Binding a Bdellovibrionales mRNA interferase with a nanobody

The starting design is a 126-residue nanobody that rests all three of its CDR loops on the target, an mRNA interferase from Bdellovibrionales. All structures and outcomes here come from computation, and nothing has been measured at the bench.

Target sequence, possibly a single domain: MAAILRGQVYFCDLEPTKGREQAGIRPVLIISQEFYNTPSGTVIAMALTSKEPKVSYPLTHEIKSLKLPKRSWVKISQIRILDSQRLSKCLGQLDVAEVNKIVLGLSKLIT

Starting nanobody: QVQLQESGGGLVMTGGSLRLSCAVSGRGIDQLAVAWFRQAPGKEREFVSGMIWYNGRTYSADSVKDRFTISRDKTKNTVYLQMNSLKPEDTAVYYCAAVYLIDLGPLGSTSSYDYWGQGTQVTVSS

Here is the predicted structure of the unmutated complex.
């Protein structure tokens, strides 16, 4: 099992949040560091969307340093703790500077 | 832009078999969900079978799960629907549909899919 690194984007198999849905696979951005991810068996992640948001930073941030098939935004306020076993395909990794900006956005929401 | 082209439809006798093909082109094919829908005359388009491209996980409607199998060929970027033990009620236009996983909604809903092929006719005779 490869190490899960801060800034990586994964497809995540989320359990159905609505009883009949089987379409729980969504891309998420890993914001927690490896020293937390590995021993905990979990990650702290933010959801992505391809729907252009009506709100701007610090609530959302358009991904720029990773080429995805569609324009994509991180929803900075939508943080989840996820079992790392639900992560499947790695789609790539954002530049450190971009991750730092995203995490700074979160800080602006809670400080 | 994702493009889909179905082929392999035709006339077949009850109990026979057909294999439908859906050629997929565009960017990020490994990030797609792909599904087959069908529409019989006078009826709404209904879900048949679907799959998640990158991991090969499949889903099928209960009415066909024992007779139809969905698969893909990564080298040809093609999704197949193998239809066995065909019945007259399987007569329909079969459509290939796709969506990027970031946008995926309920697998069995036509509104969950952004890209559609033109359809291929399957006719099962007595």
């Amino acid at each position: 099992m490869a190490a899960i690194l801060r800034g990586q984007v994964y497809f995540c198999d989320l359990e159905p949040t609505k009883g009949r849905e089987q379409a729980g696979i969504r891309p998420v951005l890993i914001i927690s560091q490896e020293f937390y991810n590995t021993p905990s068996g979990t990650v702290i992640a933010m959801a992505l969307t391809s729907k252009e948001p009506k709100v701007s930073y610090p609530l959302t941030h358009e991904i720029k340093s990773l080429k995805l098939p569609k324009r994509s935004w991180v929803k900075i306020s939508q943080i989840r703790i996820l079992d790392s076993q639900r992560l499947s395909k790695c789609l790539g990794q954002l530049d450190v500077a971009e991750v730092n900006k995203i995490v700074l956005g979160l800080s602006k929401l809670i400080t | 832009q994702v493009q889909l082209q179905e082929s392999g439809g035709g006339l077949v006798m009850t109990g026979g078999s057909l294999r439908l093909s859906c050629a997929v082109s565009g960017r990020g094919i490994d990030q797609l969900a792909v599904a087959w829908f069908r529409q019989a005359p006078g009826k709404e388009r209904e879900f048949v079978s679907g799959m998640i491209w990158y991991n090969g996980r499949t889903y099928s409607a209960d009415s066909v799960k024992d007779r139809f199998t969905i698969s893909r060929d990564k080298t040809k970027n093609t999704v197949y629907l193998q239809m066995n033990s065909l019945k007259p009620e399987d007569t329909a236009v079969y459509y290939c549909a796709a969506v990027y996983l970031i946008d995926l909604g309920p697998l069995g809903s036509t509104s969950s899919y952004d890209y559609w092929g033109q359809g291929t006719q399957v006719t099962v005779s007595s």

Residues are numbered sequentially along each chain, not by an antibody scheme. In CDR1, Asp30 forms a salt bridge with the target's Lys89, and Gln31 lies against its Phe11, Pro69 and Leu91. In CDR2, Ile52 meets target Ile25, Tyr54 reaches target Phe11, and Arg57 pairs with target Asp13. CDR3 spreads from the target's Pro69 and Lys70, past Ser50, to Gln22 and Ala23. Mutated residues always belong to the binder, and the partners they contact belong to the target.

1. Gly28 to Arg, Leu101 to Phe and Gly105 to Asp together greatly reduce predicted binding relative to the start. Originally Gly28 grazes Pro69, Leu101 lies against Phe11, and Gly105 has no lasting partner. The variant cannot be placed reliably on the target, so its new contacts are unknown. A larger ring may crowd Phe11, or replacing the glycines may strain the loops.

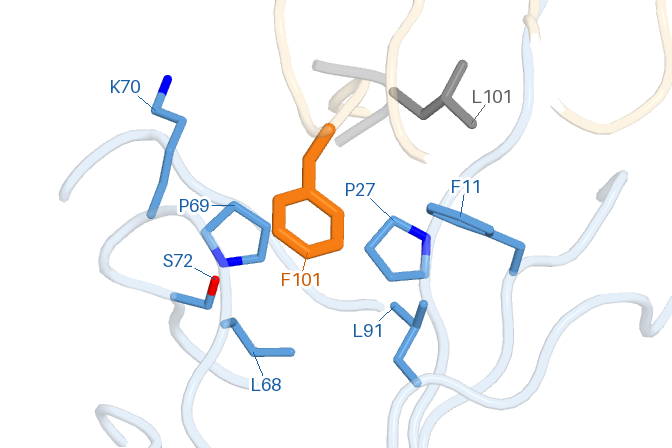
Leu101 to Phe near target Phe11, Pro27 and Pro69, with the old side chain gray, the new one orange and target residues blue. Throughout, dashed lines are the polar contacts of just the one model drawn; the text follows the consensus of the predictions, so the two can differ.

2. With Gln31 to Asp and Tyr54 to Phe, the design ranks far lower and has no dependable binding mode. Tyr54 had packed against Phe11, Ser88 and Lys89 while hydrogen bonding to Ser88. Phe keeps the ring but lacks the hydroxyl, and Asp31 would bring a charge to the nonpolar Phe11, Pro69 and Leu91. Either could be costly.

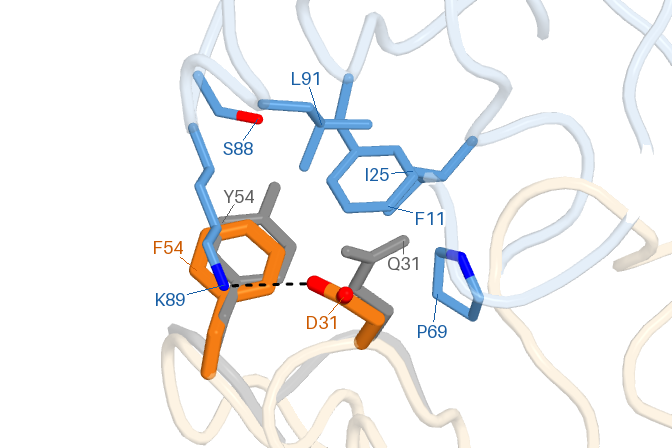
Tyr54 to Phe and Gln31 to Asp, with target Phe11, Pro69, Ser88 and Leu91.

3. Ile102 to Thr with Leu104 to Phe scores far below the start, and the modelled complex is uncertain. Ile102 had filled a site formed by Pro27, Leu48, Thr49 and Ser50, which the smaller, more polar Thr may fill poorly. Leu104 had hydrogen bonded to Arg26 through its backbone, something Phe could in principle also do.

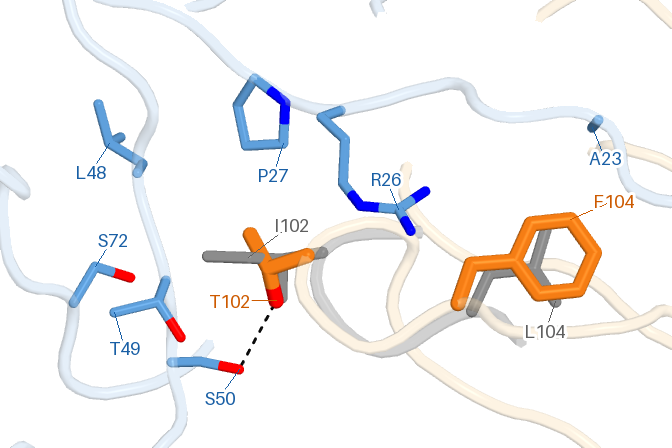
Ile102 to Thr and Leu104 to Phe, with target Arg26, Pro27, Leu48 and Ser50.

4. Combining Gln31 to Asp, Tyr54 to Phe and Ile102 to Thr is expected to reduce affinity sharply. Again no trustworthy placement emerges. Contacts around Phe11 and Ser50 are put at risk together, and since the first two mutations already fared badly as a pair, we learn little about Thr102.

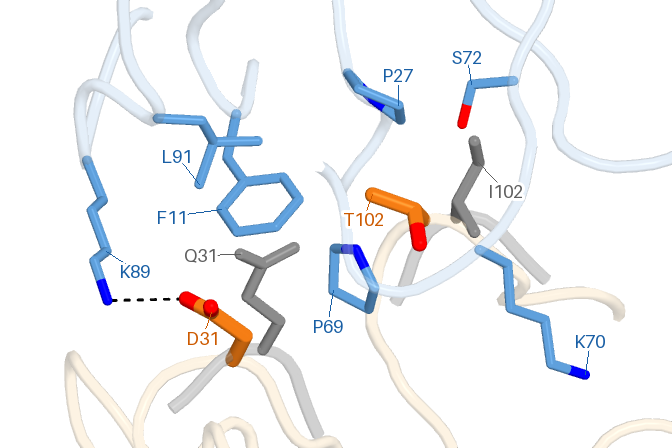
Ile102 to Thr and Gln31 to Asp, with target Phe11, Pro27, Pro69 and Leu91.

5. Gly28 to Phe, Leu104 to Lys and Gly105 to Ser improve predicted binding, and all three are carried forward. Where Gly28 only brushed Pro69, Phe28 covers Lys67, Leu68 and Pro69. Lys104 trades the backbone hydrogen bond to Arg26 for packing against it, despite their like charges, while Ser105 finds no stable partner. Elsewhere, Ile102 loses Leu48 and Leu107 loses Gln22. The surface buried by the new ring plausibly outweighs these costs, though its effect is not isolated.

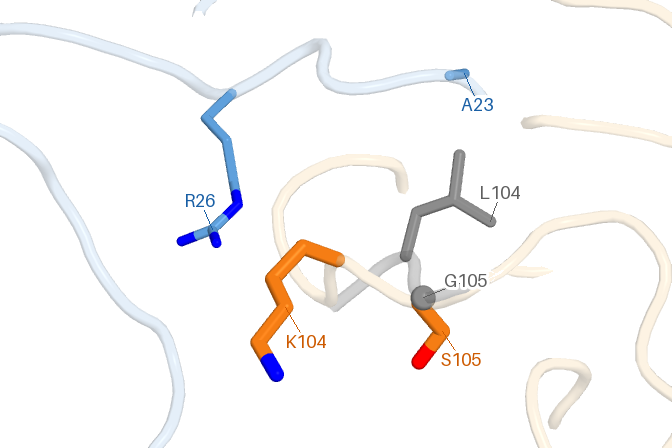
Leu104 to Lys and Gly105 to Ser, with target Ala23 and Arg26.

6. Phe28 to Ser, Tyr54 to Ser and Pro106 to Gly rank far below the best design so far, leaving no credible pose. Serine is too small to reproduce the packing of either ring, around Pro69 or around Phe11 and Ile25. Pro106 had no regular partner, but glycine may loosen CDR3.

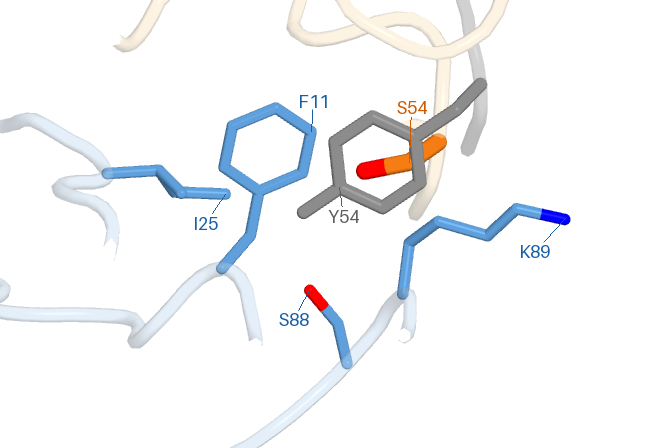
Tyr54 to Ser, with target Phe11, Ile25, Ser88 and Lys89.

7. Ala33 to Phe with Trp53 to Tyr is expected to enhance affinity, and this becomes the best design so far. Neither position holds a steady contact with the target before or after. Instead CDR3 shifts: Ile102 exchanges Pro27 for Lys70, and Asp103 gives up its packing and salt bridge with Lys70 to pack against and hydrogen bond to Thr49. The pair may act indirectly, by changing how the loops are supported.

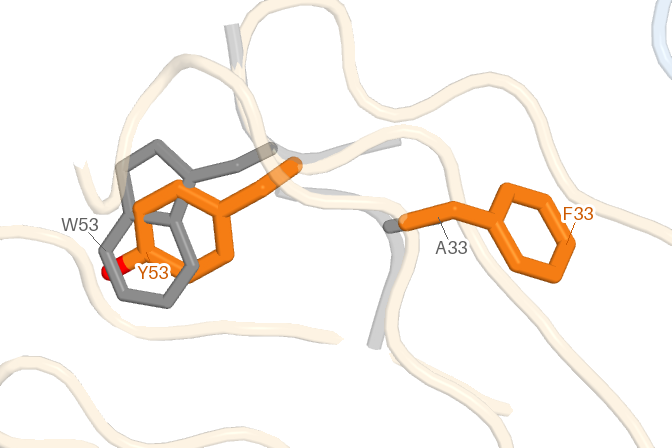
Ala33 to Phe and Trp53 to Tyr, with no target residue near enough to be drawn.

8. Predicted binding falls steeply with Tyr59 to Gln, Asp103 to Ser and Pro106 to Ile. Tyr59 had rested on Arg20, whereas Gln only skims that loop, and Ile106 meets Arg20 instead. Ser103 keeps the hydrogen bonds to Thr49 and Ser50 but loses Asp's packing there and on Lys51. Residues 103 and 105 gain backbone hydrogen bonds to Gln22, yet Leu107 loses its own to Glu21, and Asp30 stops packing on Lys89. A salt bridge from Lys104 to Glu15, present in the best design so far, also goes. The new bonds apparently cannot repay such widespread losses.

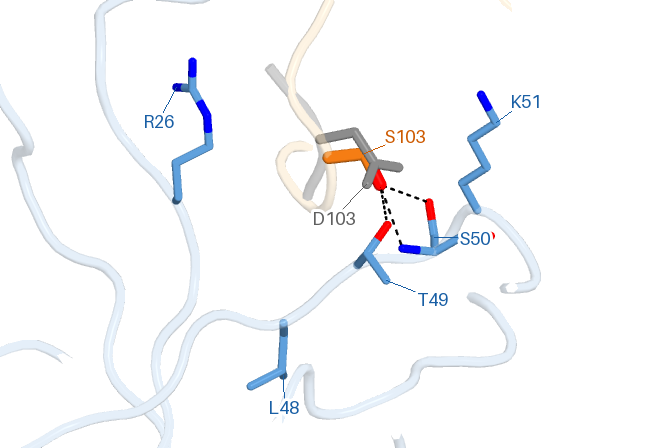
Asp103 to Ser, with target Thr49, Ser50 and Lys51.

9. The variant carrying Phe28 to Asn, Tyr100 to Lys and Leu101 to Glu scores far lower and cannot be positioned with confidence. Phe28 and Tyr100 had both covered Pro69, with Tyr100 also against Lys70, and Leu101 had covered Phe11. Lys100 could repel Lys70, and Glu101 would put a charge against an aromatic ring.

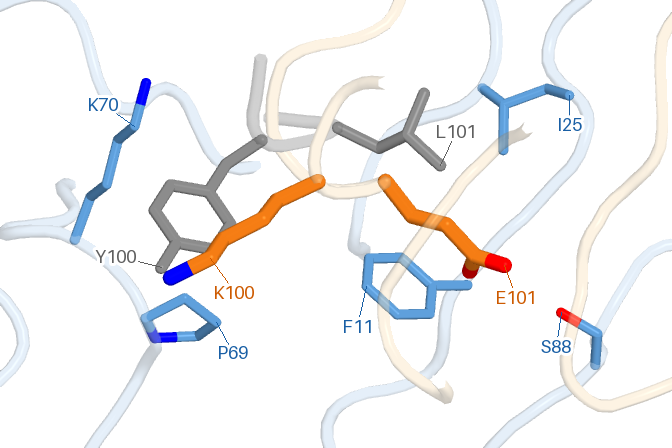
Leu101 to Glu and Tyr100 to Lys, with target Phe11, Pro69 and Lys70.

10. Ile102 to Ser, Lys104 to Phe and Ser105 to Arg reduce predicted binding. Ser102 hydrogen bonds to Ser50 but gives up Ile's packing on Thr49, Ser50 and Lys70, and Asp103 no longer packs on Ser50. Phe104 still lies against Glu15, Gln22 and Arg26 and adds Gly24, but it cannot form the salt bridge. Arg105 brings positive charge close to Lys70. Poorer packing and a poorer charge match may both contribute.

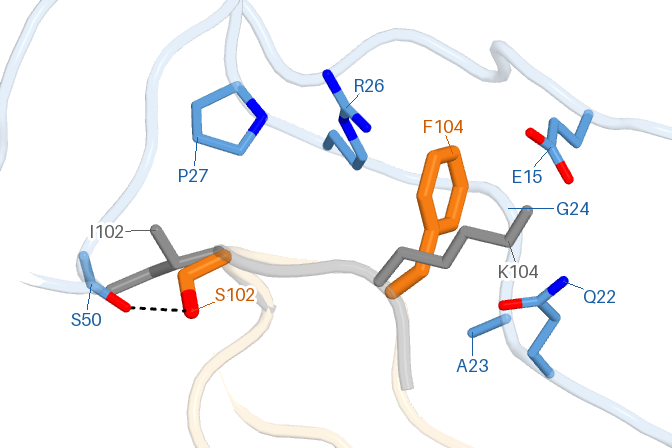
Lys104 to Phe and Ile102 to Ser, with target Glu15, Gln22, Arg26 and Ser50.

11. Phe28 to Thr, Lys104 to Phe and Ser105 to Ala rank much lower, with no reliable complex. The ring on Lys67 to Pro69 and the charge that paired with Glu15 are both removed, while Ser105 had only brushed Glu21 to Ala23. Phe104 allowed a pose in variant 10, so it is unlikely to be the whole explanation.

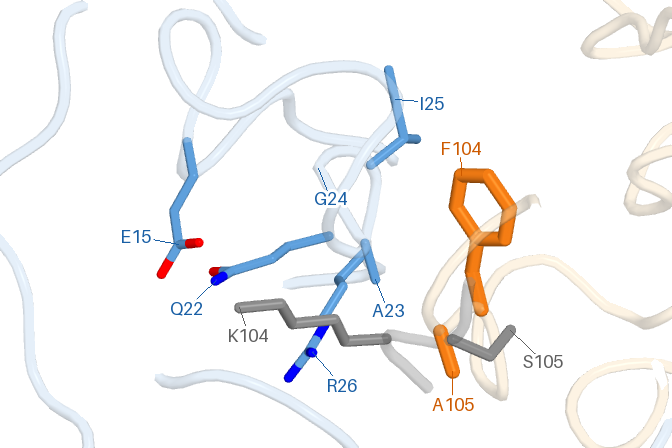
Lys104 to Phe and Ser105 to Ala, with target Glu15, Gln22, Ala23 and Arg26.

12. A large loss of affinity is predicted for Phe28 to Leu, Ile102 to Val and Ser105 to Glu. The binder's placement is unresolved. Leu and Val stay hydrophobic but offer less surface to the Pro69 and Ser50 regions, and Glu105 could be repelled by nearby Glu21.

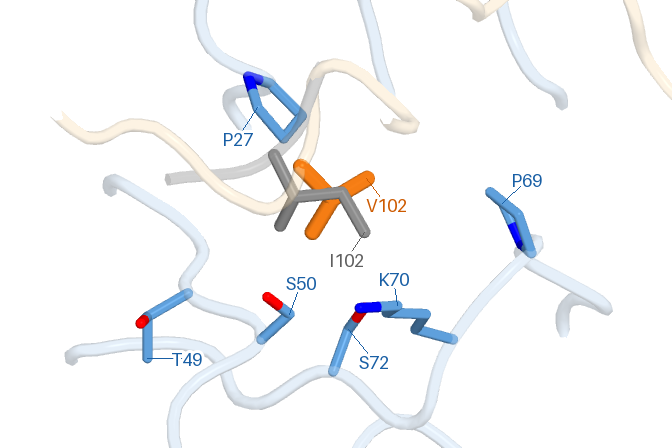
Ile102 to Val, with target Thr49, Ser50 and Lys70.

13. Phe28 to Leu, Tyr54 to Leu and Tyr59 to Trp score far below the best design so far, again without a convincing pose. Leucines replace the flat rings at Pro69 and Phe11, and Leu54 has no hydroxyl for Ser88. Hydrophobicity alone may not be enough, although the bulkier Trp59 could also fit badly at Arg20.

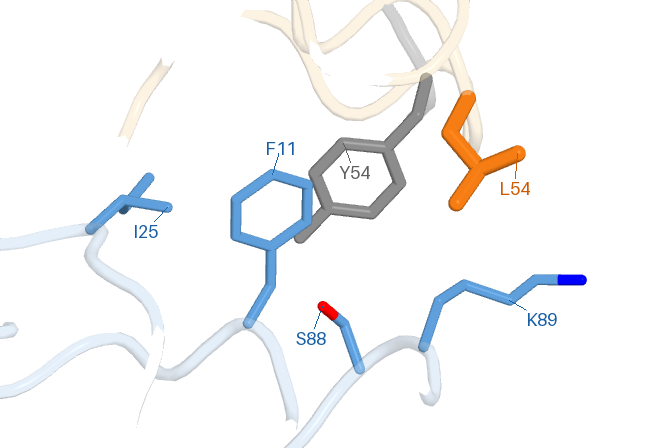
Tyr54 to Leu, with target Phe11, Ile25, Ser88 and Lys89.

14. Predicted binding is much reduced by Tyr100 to Leu, Ser105 to Thr and Asp114 to Glu. Leu100 still packs on Pro69 and Lys70, Glu114 preserves the salt bridge to Lys70, and Thr105 adds a backbone hydrogen bond to Ala23. Phe28 does lose Lys67, and Lys104 loses Gln22, but these modest changes do not explain so large a drop.

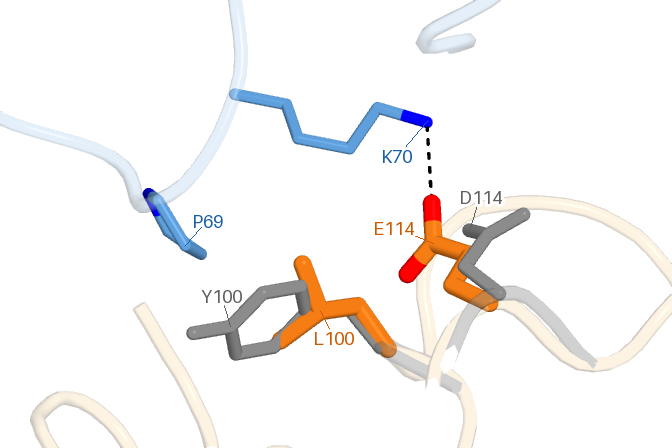
Tyr100 to Leu and Asp114 to Glu, with target Pro69 and Lys70.

15. Tyr54 to Ile with Tyr59 to Glu ranks far lower. Ile54 retains only Lys89, losing Phe11, Ile25 and Ser88 along with the hydrogen bond, and Asp30 no longer packs on Lys89. Glu59 still lies against Arg20 but forms no salt bridge. The lost contacts suggest position 54 as the main cause, though it does not change alone.

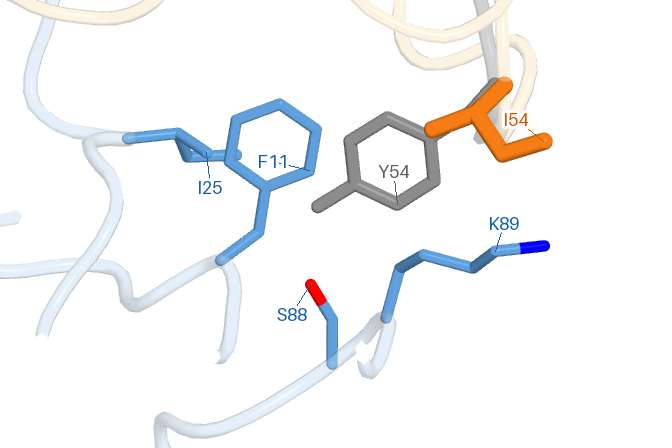
Tyr54 to Ile, with target Phe11, Ile25, Ser88 and Lys89.

16. Asp30 to Gly, Leu107 to Met and Gly108 to Arg leave predicted binding essentially unchanged, and they are not kept. Gly30 gives up the packing and salt bridge with Lys89 and just grazes Phe11. Met107 keeps the backbone hydrogen bond to Glu21, packing on Arg20 to Gln22 where Leu covered Glu21 to Ala23. Arg108, like the glycine, makes only glancing contact. Either the salt bridge matters little or the other mutations offset its loss.

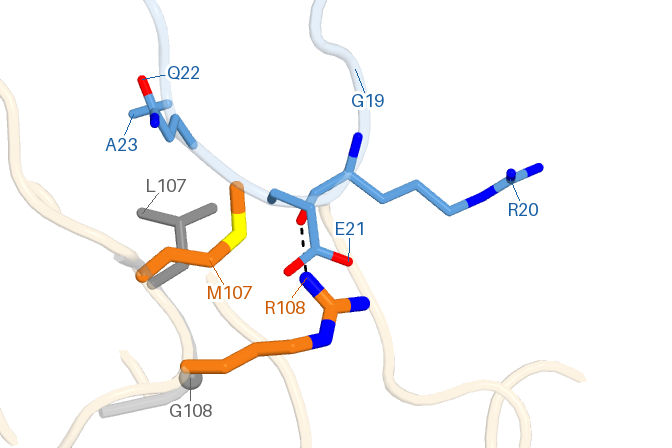
Leu107 to Met and Gly108 to Arg, with target Arg20, Glu21, Gln22 and Ala23.

The best design overall is variant 7, which carries Phe28, Phe33, Tyr53, Lys104 and Ser105. It ranks far above the start, and its interface is predicted with confidence.

Final nanobody: QVQLQESGGGLVMTGGSLRLSCAVSGRFIDQLFVAWFRQAPGKEREFVSGMIYYNGRTYSADSVKDRFTISRDKTKNTVYLQMNSLKPEDTAVYYCAAVYLIDKSPLGSTSSYDYWGQGTQVTVSS

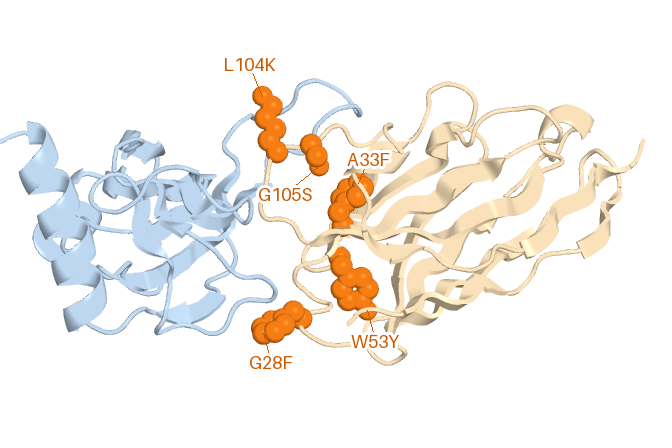
The final complex, with the target pale blue, the binder pale orange and side chains that differ from the start as orange spheres.

What does this target want? Every variant changes several residues, so preferences at single positions are inferences. The predictions favor broad nonpolar cover of the target's Phe11 and Pro69: aromatic rings at binder positions 28 and 100, Leu101, a neutral Gln31, and Tyr54 with its hydroxyl available to target Ser88. At the target's Thr49 and Ser50, they favor the bulk of Ile102 beside the hydrogen bonding Asp103. Behind the contacts, they favor Phe33 and Tyr53 as a pair.

Around this core, the favored design matches charges, with binder Lys104 to target Glu15, Arg57 to Asp13, Asp114 to Lys70, and framework Asp62 to Arg20, on which binder Tyr59 also rests. Binder positions 30, 107 and 108 appear more tolerant, at least when changed together. The predictions argue against replacing the contacting rings, shrinking Ile102, putting charge beside target Phe11 or positive charge near target Lys70, and giving up packing for an extra hydrogen bond.